A nanobody against a DUF3310 domain-containing protein

The starting design is a 118-residue nanobody that sits on a mostly helical face of its target, a DUF3310 domain-containing protein from Caudoviricetes. All structures and outcomes here come from computation, not from experiment.

Target: MTHDPVNHPDHYTSHPSGVECIEITRWLSFDVGNAVKYVWRAGLKEATEPAEDLGKARFYLLDMLGKLPSRNISPPPREAKHLLVRVITAESEQYGEDHPRVWFYRFIRDGMYPQALKELDEMLEDLGIGLEL

Starting binder: EVQLVESGGGLVQPGGSLRLSCTASGMLSNIYLMGWYRQAPGNQRELAATIYSGGITNYADSVKGRFTISRDKNTVYLQMNSLKPEDTAVYYCHLEDFPGRTSLNEYWGQGTQVTVSS

The two are predicted to dock like this:
Amino acid sequence: MTHDPVNHPDHYTSHPSGVECIEITRWLSFDVGNAVKYVWRAGLKEATEPAEDLGKARFYLLDMLGKLPSRNISPPPREAKHLLVRVITAESEQYGEDHPRVWFYRFIRDGMYPQALKELDEMLEDLGIGLEL
Amino acid sequence: EVQLVESGGGLVQPGGSLRLSCTASGMLSNIYLMGWYRQAPGNQRELAATIYSGGITNYADSVKGRFTISRDKNTVYLQMNSLKPEDTAVYYCHLEDFPGRTSLNEYWGQGTQVTVSS
């Protein structure tokens, strides 16, 4: 096996969809992009601290949701949406249609960010993490 | 229908304290969060504090350390200490309920006035 250990370690660029995380997150706001990045990282085979990454994702979603009085945040643009569909398909095949990871990506695609946060909290509970300060 | 009833507002001197409460009634399925937004005259409504299911909290920087949000079932409280004239606003109770996985219902109280006179 050959990989680029300096720039693209095999496992970070090998999401089952064939999509690279940056291809999606470059179209997203800072907070949403970081939330996606950390949920993405937590799901990789090499993830060593998935609970820590999910906590970071949670921080960014909370930061975004706390700034907006109406919570009217635009959904991702078309460039990100079609890639998210591929990610959702691959995650669904791996985890099942009802898994919180799959629903998280669906809610991000559709701009339903409070619902995405709820799914993220479900992922944390599945790891045995209490939702405290 | 779902109703949010606020109480606890009023007039207080700088440095004083007030405790707001808001009780939700009606058909609520899965309350995800309750919280408080505030709006001063001429300003946009802004977050003061939110408490999520599971107990985690989120505060605006301007109130952190002075305000404490808490929840007991369908009632949310905001303990406001060390009040400043800048805290003068109408405080609105806010609630998000998820009756289904893809549904979101949002509710607002009518508001309670908090006035901190210098």

Numbering is sequential along each chain, not by an antibody scheme. The binder's CDR1 places Tyr32 against target Lys118 and Asp121, while CDR2 rests Tyr52 on target Leu62 and Leu117. CDR3 reaches across target Trp103, Phe107, Gln115 and Glu119. Residues below are the binder's unless labelled as the target's.

1. With tyrosine 52 to phenylalanine and threonine 57 to phenylalanine, the nanobody is predicted to bind more tightly than the start, and becomes the running best. Phe52 keeps target Leu62 and Leu117, Phe57 grazes target Leu133, and Thr102 gains a backbone hydrogen bond to target Gln115. Shedding a hydroxyl may suit the leucines, but neither mutation is isolated.

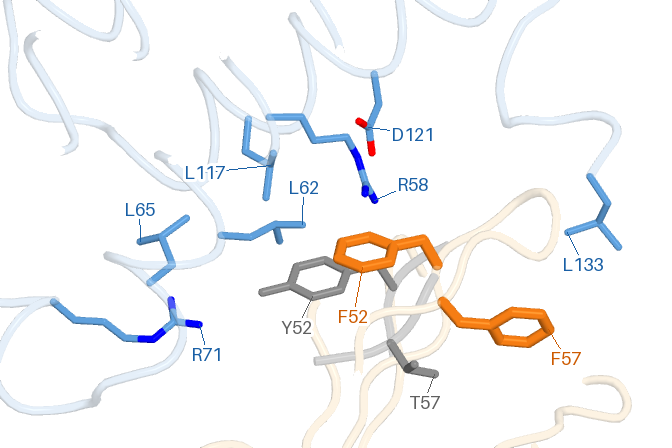
Tyrosine 52 and threonine 57 to phenylalanine near target Leu62, Leu117 and Leu133, with old side chains gray, new ones orange and target residues blue. Only one of the repeated predictions is pictured each time, with dashes for its possible hydrogen bonds; the text counts only contacts that most of the models share.

2. Predicted binding under arginine 101 to tyrosine is severely impaired. Arg101 forms a salt bridge with target Glu119, hydrogen-bonds to the backbone of target Asp98 and lies against target Trp103. The variant cannot be placed reliably, plausibly because a neutral ring cannot replace that charge pairing.

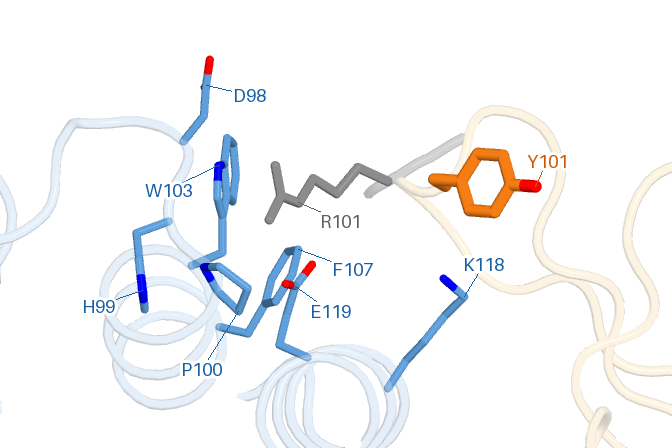
Arginine 101 to tyrosine, overlaid on the earlier pose, near target Asp98, Trp103 and Glu119.

3. Once threonine 102 to asparagine is introduced, the modelled interaction weakens sharply. Thr102 lies against target Trp103 and Phe107, whereas the variant has no dependable pose. Asparagine may offer those rings too little nonpolar surface.

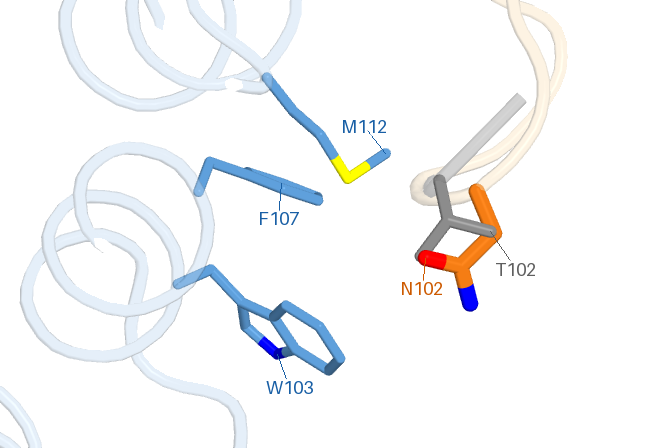
Threonine 102 to asparagine beside target Trp103 and Phe107.

4. With phenylalanine 52 to tyrosine, isoleucine 56 to arginine and serine 103 to glycine, predicted engagement fades badly. Ile56 had rested on target Leu131, and no credible pose emerges now. Repulsion between Arg56 and target Arg58 is one possible cause.

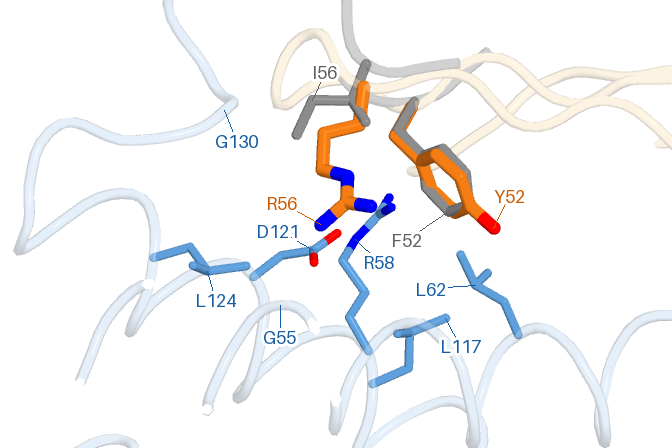
Phenylalanine 52 to tyrosine and isoleucine 56 to arginine, overlaid on the earlier pose, near target Arg58 and Leu62.

5. The thing to know about tyrosine 32 to aspartate, glycine 54 to phenylalanine and isoleucine 56 to leucine is that together they greatly weaken the predicted interaction. The new placement is uncertain, but an acid replacing Tyr32 could repel its former hydrogen-bond partner, target Asp121.

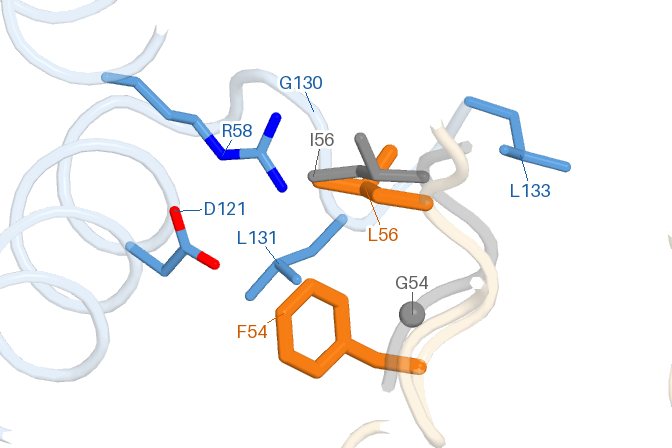
Glycine 54 to phenylalanine and isoleucine 56 to leucine, overlaid on the earlier pose, near target Arg58 and Leu131.

6. The variant with phenylalanine 52 to tyrosine, isoleucine 56 to alanine and threonine 102 to proline is predicted to bind far less tightly than the running best. It docks unconvincingly. Proline constrains the backbone and might disrupt the hydrogen bond from position 102 to target Gln115.

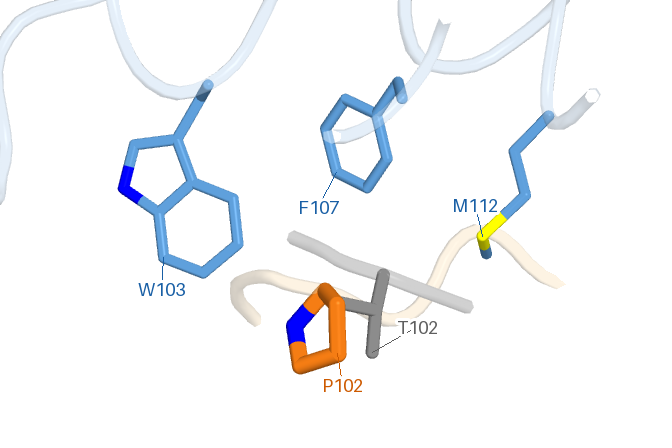
Threonine 102 to proline beside target Trp103 and Phe107.

7. Computed binding under glutamate 96 to tryptophan is improved, and the mutation is kept. Glu96 had formed a salt bridge with target Arg71; Trp96 instead lies against target Pro114. Aromatic rings pack well on proline, and here that apparently outweighs the lost ion pair.

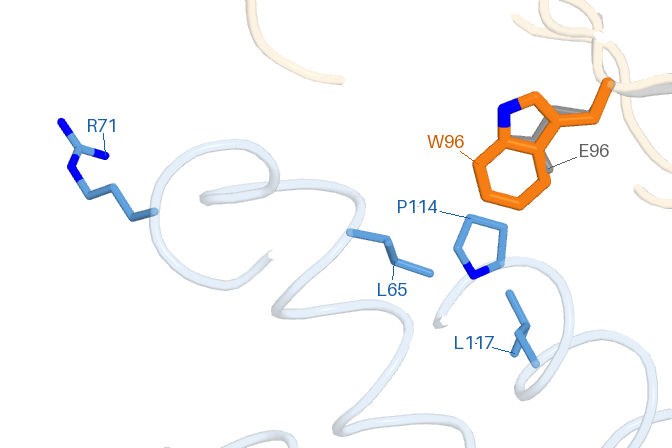
Glutamate 96 to tryptophan near target Arg71 and Pro114.

8. Once isoleucine 56 to tyrosine, threonine 102 to glutamate and serine 103 to threonine are introduced, the predicted interaction strengthens, and all three carry forward. Position 56 trades target Leu131 for target Arg58, Asp121 and Leu124. Glu102 retains threonine's contacts, perhaps packing through its two methylenes, and Thr103 still only brushes target Gln115. Contacts change most at 56, though that does not prove it responsible.

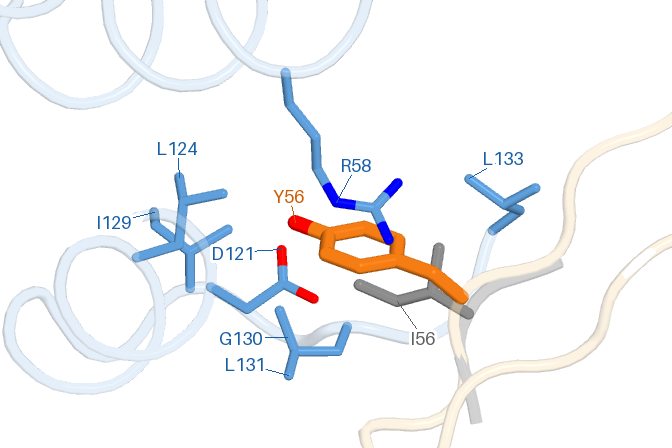
Isoleucine 56 to tyrosine near target Arg58, Asp121 and Leu124.

9. With tyrosine 56 to isoleucine and leucine 104 to aspartate, modelled engagement fades steeply. Ile56 makes only glancing contacts, and position 104 leaves target Pro114 to hydrogen-bond with target Gln115. Trp96 loses target Leu65 and Glu102 its backbone hydrogen bond, suggesting a wider disturbance of CDR3.

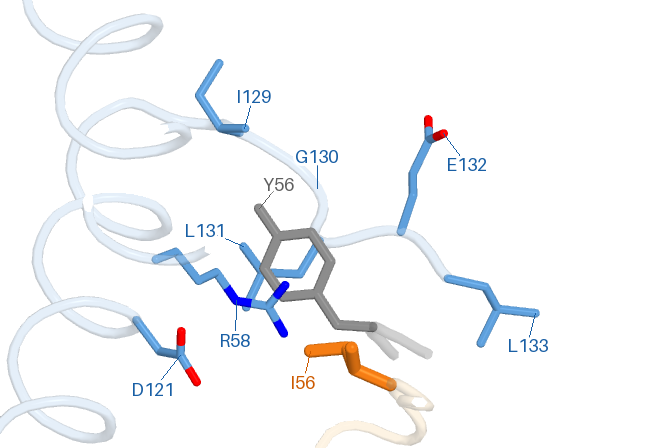
Tyrosine 56 to isoleucine near target Arg58, Leu131 and Glu132.

10. Taken together, tyrosine 32 to alanine, phenylalanine 52 to leucine and tyrosine 56 to isoleucine weaken the predicted interaction. Ala32 keeps only target Lys118, and Leu52 loses target Leu62. New backbone hydrogen bonds to target Arg58 seemingly cannot repay the removal of three rings.

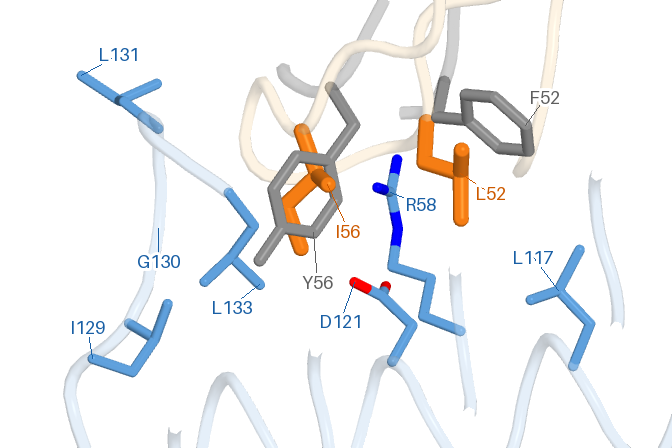
Tyrosine 56 to isoleucine and phenylalanine 52 to leucine near target Arg58, Leu117 and Asp121.

11. The variant with phenylalanine 52 to tyrosine, asparagine 58 to aspartate and leucine 104 to lysine is expected to bind much less tightly than the running best. Tyr52 loses target Leu117, Asp58 leaves target Leu62, and Lys104 stays on target Pro114. Added polarity probably suits this leucine patch poorly.

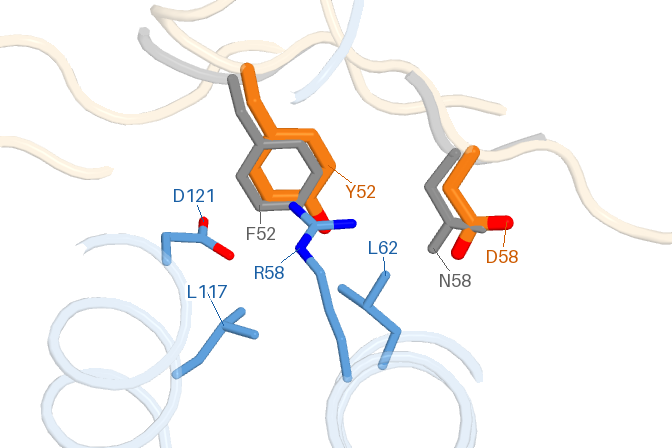
Phenylalanine 52 to tyrosine and asparagine 58 to aspartate near target Leu62 and Leu117.

12. Predicted binding under tyrosine 32 to tryptophan, tryptophan 96 to valine and arginine 101 to lysine is heavily impaired, leaving no trustworthy pose. Valine may fall short of target Leu65 and Pro114, which Trp96 spans. Lysine keeps the charge but lacks the flat guanidinium that could suit target Trp103.

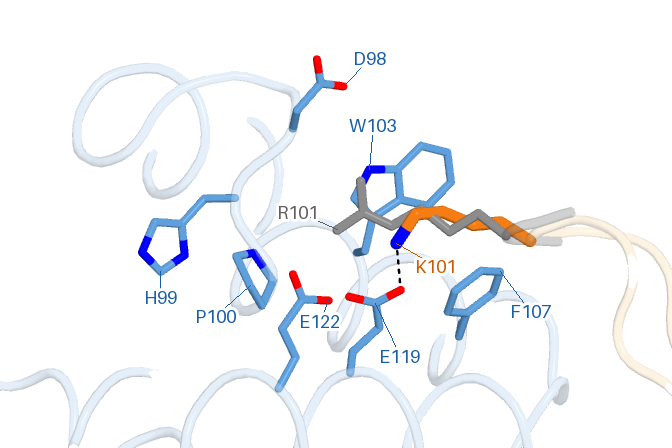
Arginine 101 to lysine near target Asp98, Trp103 and Glu119.

13. Once asparagine 58 to arginine, phenylalanine 98 to leucine and arginine 101 to threonine are introduced, the computed interaction weakens greatly. The pose is unresolved, but the mutations remove both the ring lying on target Pro114, Gln115 and Lys118 and the charge paired with target Glu119.

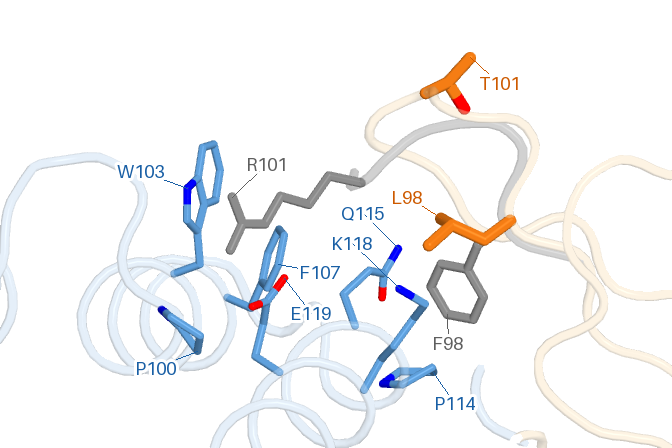
Arginine 101 to threonine and phenylalanine 98 to leucine, overlaid on the earlier pose, near target Lys118 and Glu119.

14. With phenylalanine 52 to isoleucine and tyrosine 56 to leucine, predicted engagement fades. Ile52 gives up target Leu62 and Leu117 for target Arg58, while Leu56 exchanges tyrosine's contacts for target Leu131. Uncovering the leucine pair is a plausible cost.

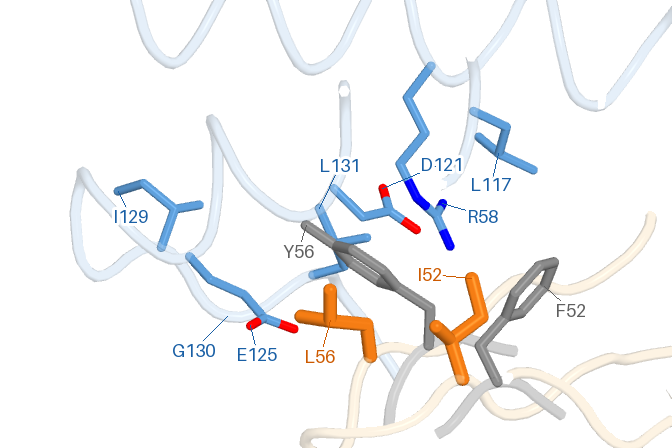
Tyrosine 56 to leucine and phenylalanine 52 to isoleucine near target Arg58, Leu117 and Leu131.

15. The thing to know about glycine 55 to lysine, phenylalanine 57 to asparagine and leucine 104 to valine is that they sharply weaken the modelled interaction. Gly55 had skimmed the target's tail and Phe57 had leaned on target Leu133; neither replacement holds a contact. Val104 keeps target Pro114 and adds target Gln115, so suspicion falls on CDR2.

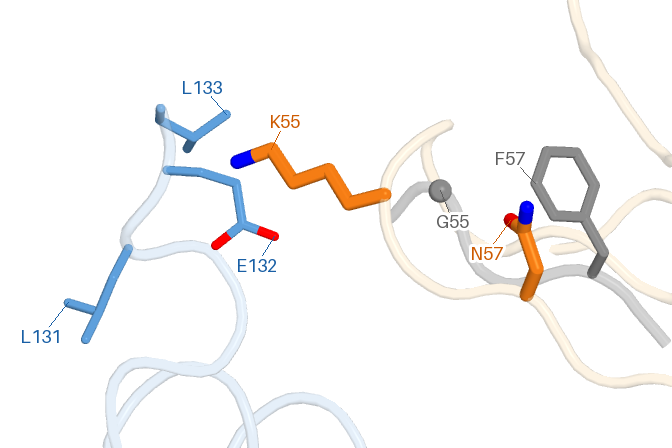
Glycine 55 to lysine and phenylalanine 57 to asparagine near target Leu131, Glu132 and Leu133.

16. The variant with phenylalanine 98 to threonine, arginine 101 to leucine and leucine 104 to phenylalanine is predicted to bind far less tightly than the running best. No reliable arrangement appears, perhaps because the salt bridge to target Glu119 goes while two side chains on target Pro114 change shape.

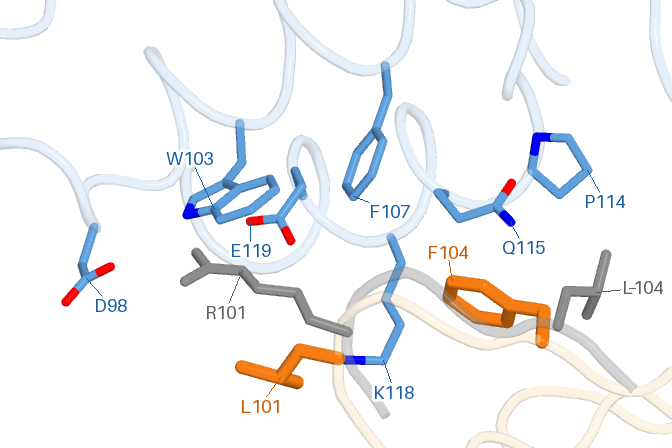
Arginine 101 to leucine and leucine 104 to phenylalanine, overlaid on the earlier pose, near target Pro114 and Glu119.

17. Computed binding under arginine 101 to threonine is severely impaired, and the pose is again uncertain. This mutation alone therefore suffices for a loss like that of trial 13. Short, neutral threonine presumably cannot bridge target Asp98 and Glu119.

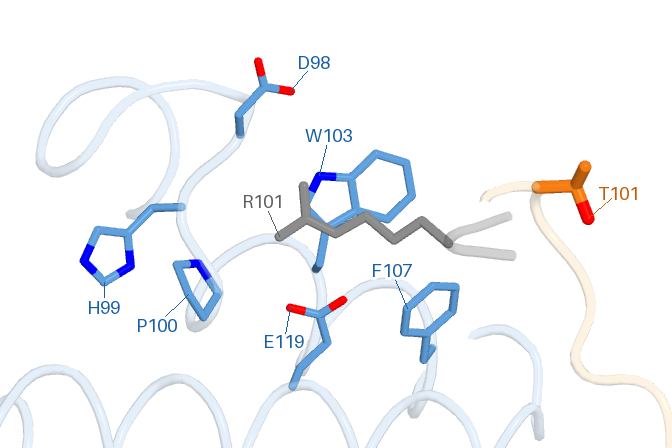
Arginine 101 to threonine, overlaid on the earlier pose, near target Asp98, Trp103 and Glu119.

18. Once tyrosine 56 to leucine and leucine 104 to valine are introduced, the predicted interaction strengthens, and both are kept. Leu56 retains target Arg58 and trades target Asp121 and Leu124 for target Gly130. Val104 only grazes target Pro114, which Phe98 no longer covers. These contacts do not explain the gain. Both mutations appeared in losing combinations earlier, so a group's result need not apply to each member.

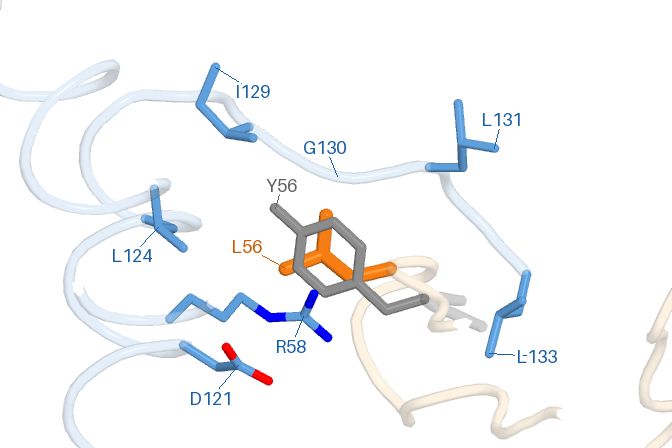
Tyrosine 56 to leucine near target Arg58, Leu124 and Gly130.

The design from trial 18 is the overall best, with a confidently modelled interface and far better predicted binding than the start. It carries Phe52, Leu56, Phe57, Trp96, Glu102, Thr103 and Val104.

Final binder: EVQLVESGGGLVQPGGSLRLSCTASGMLSNIYLMGWYRQAPGNQRELAATIFSGGLFNYADSVKGRFTISRDKNTVYLQMNSLKPEDTAVYYCHLWDFPGRETVNEYWGQGTQVTVSS

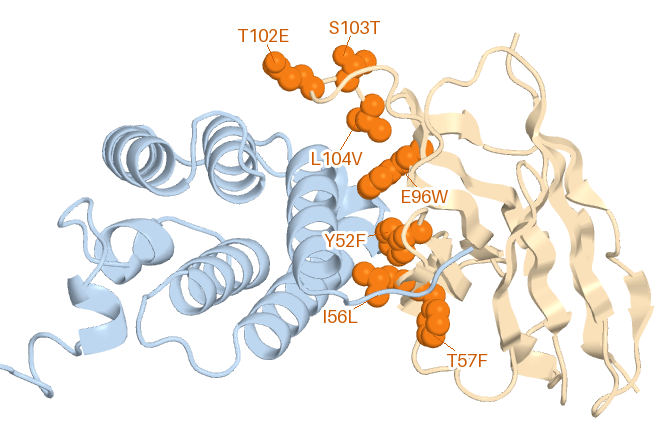
The final complex, with the target pale blue, the binder pale orange and side chains that differ from the start as orange spheres.

Against this target, the predictions most clearly favor arginine at 101, joining target Asp98, Trp103 and Glu119, and tryptophan at 96, over target Leu65 and Pro114. Position 102 accepts threonine or glutamate against target Trp103 and Phe107. Combined mutations suggest keeping Tyr32 on target Lys118 and Asp121, Phe52 and Asn58 on target Leu62, and Phe98 on target Gln115 and Lys118, with leucine at 56 alongside valine at 104. Tyr37, Arg45, Glu106 and Trp108, never varied, complete the interface around target Leu68 and Arg71. The predictions argue against replacing Arg101 or putting asparagine at 102 and, less certainly, against removing the rings at 32, 52, 57 and 98 or adding charge to CDR2 or position 104.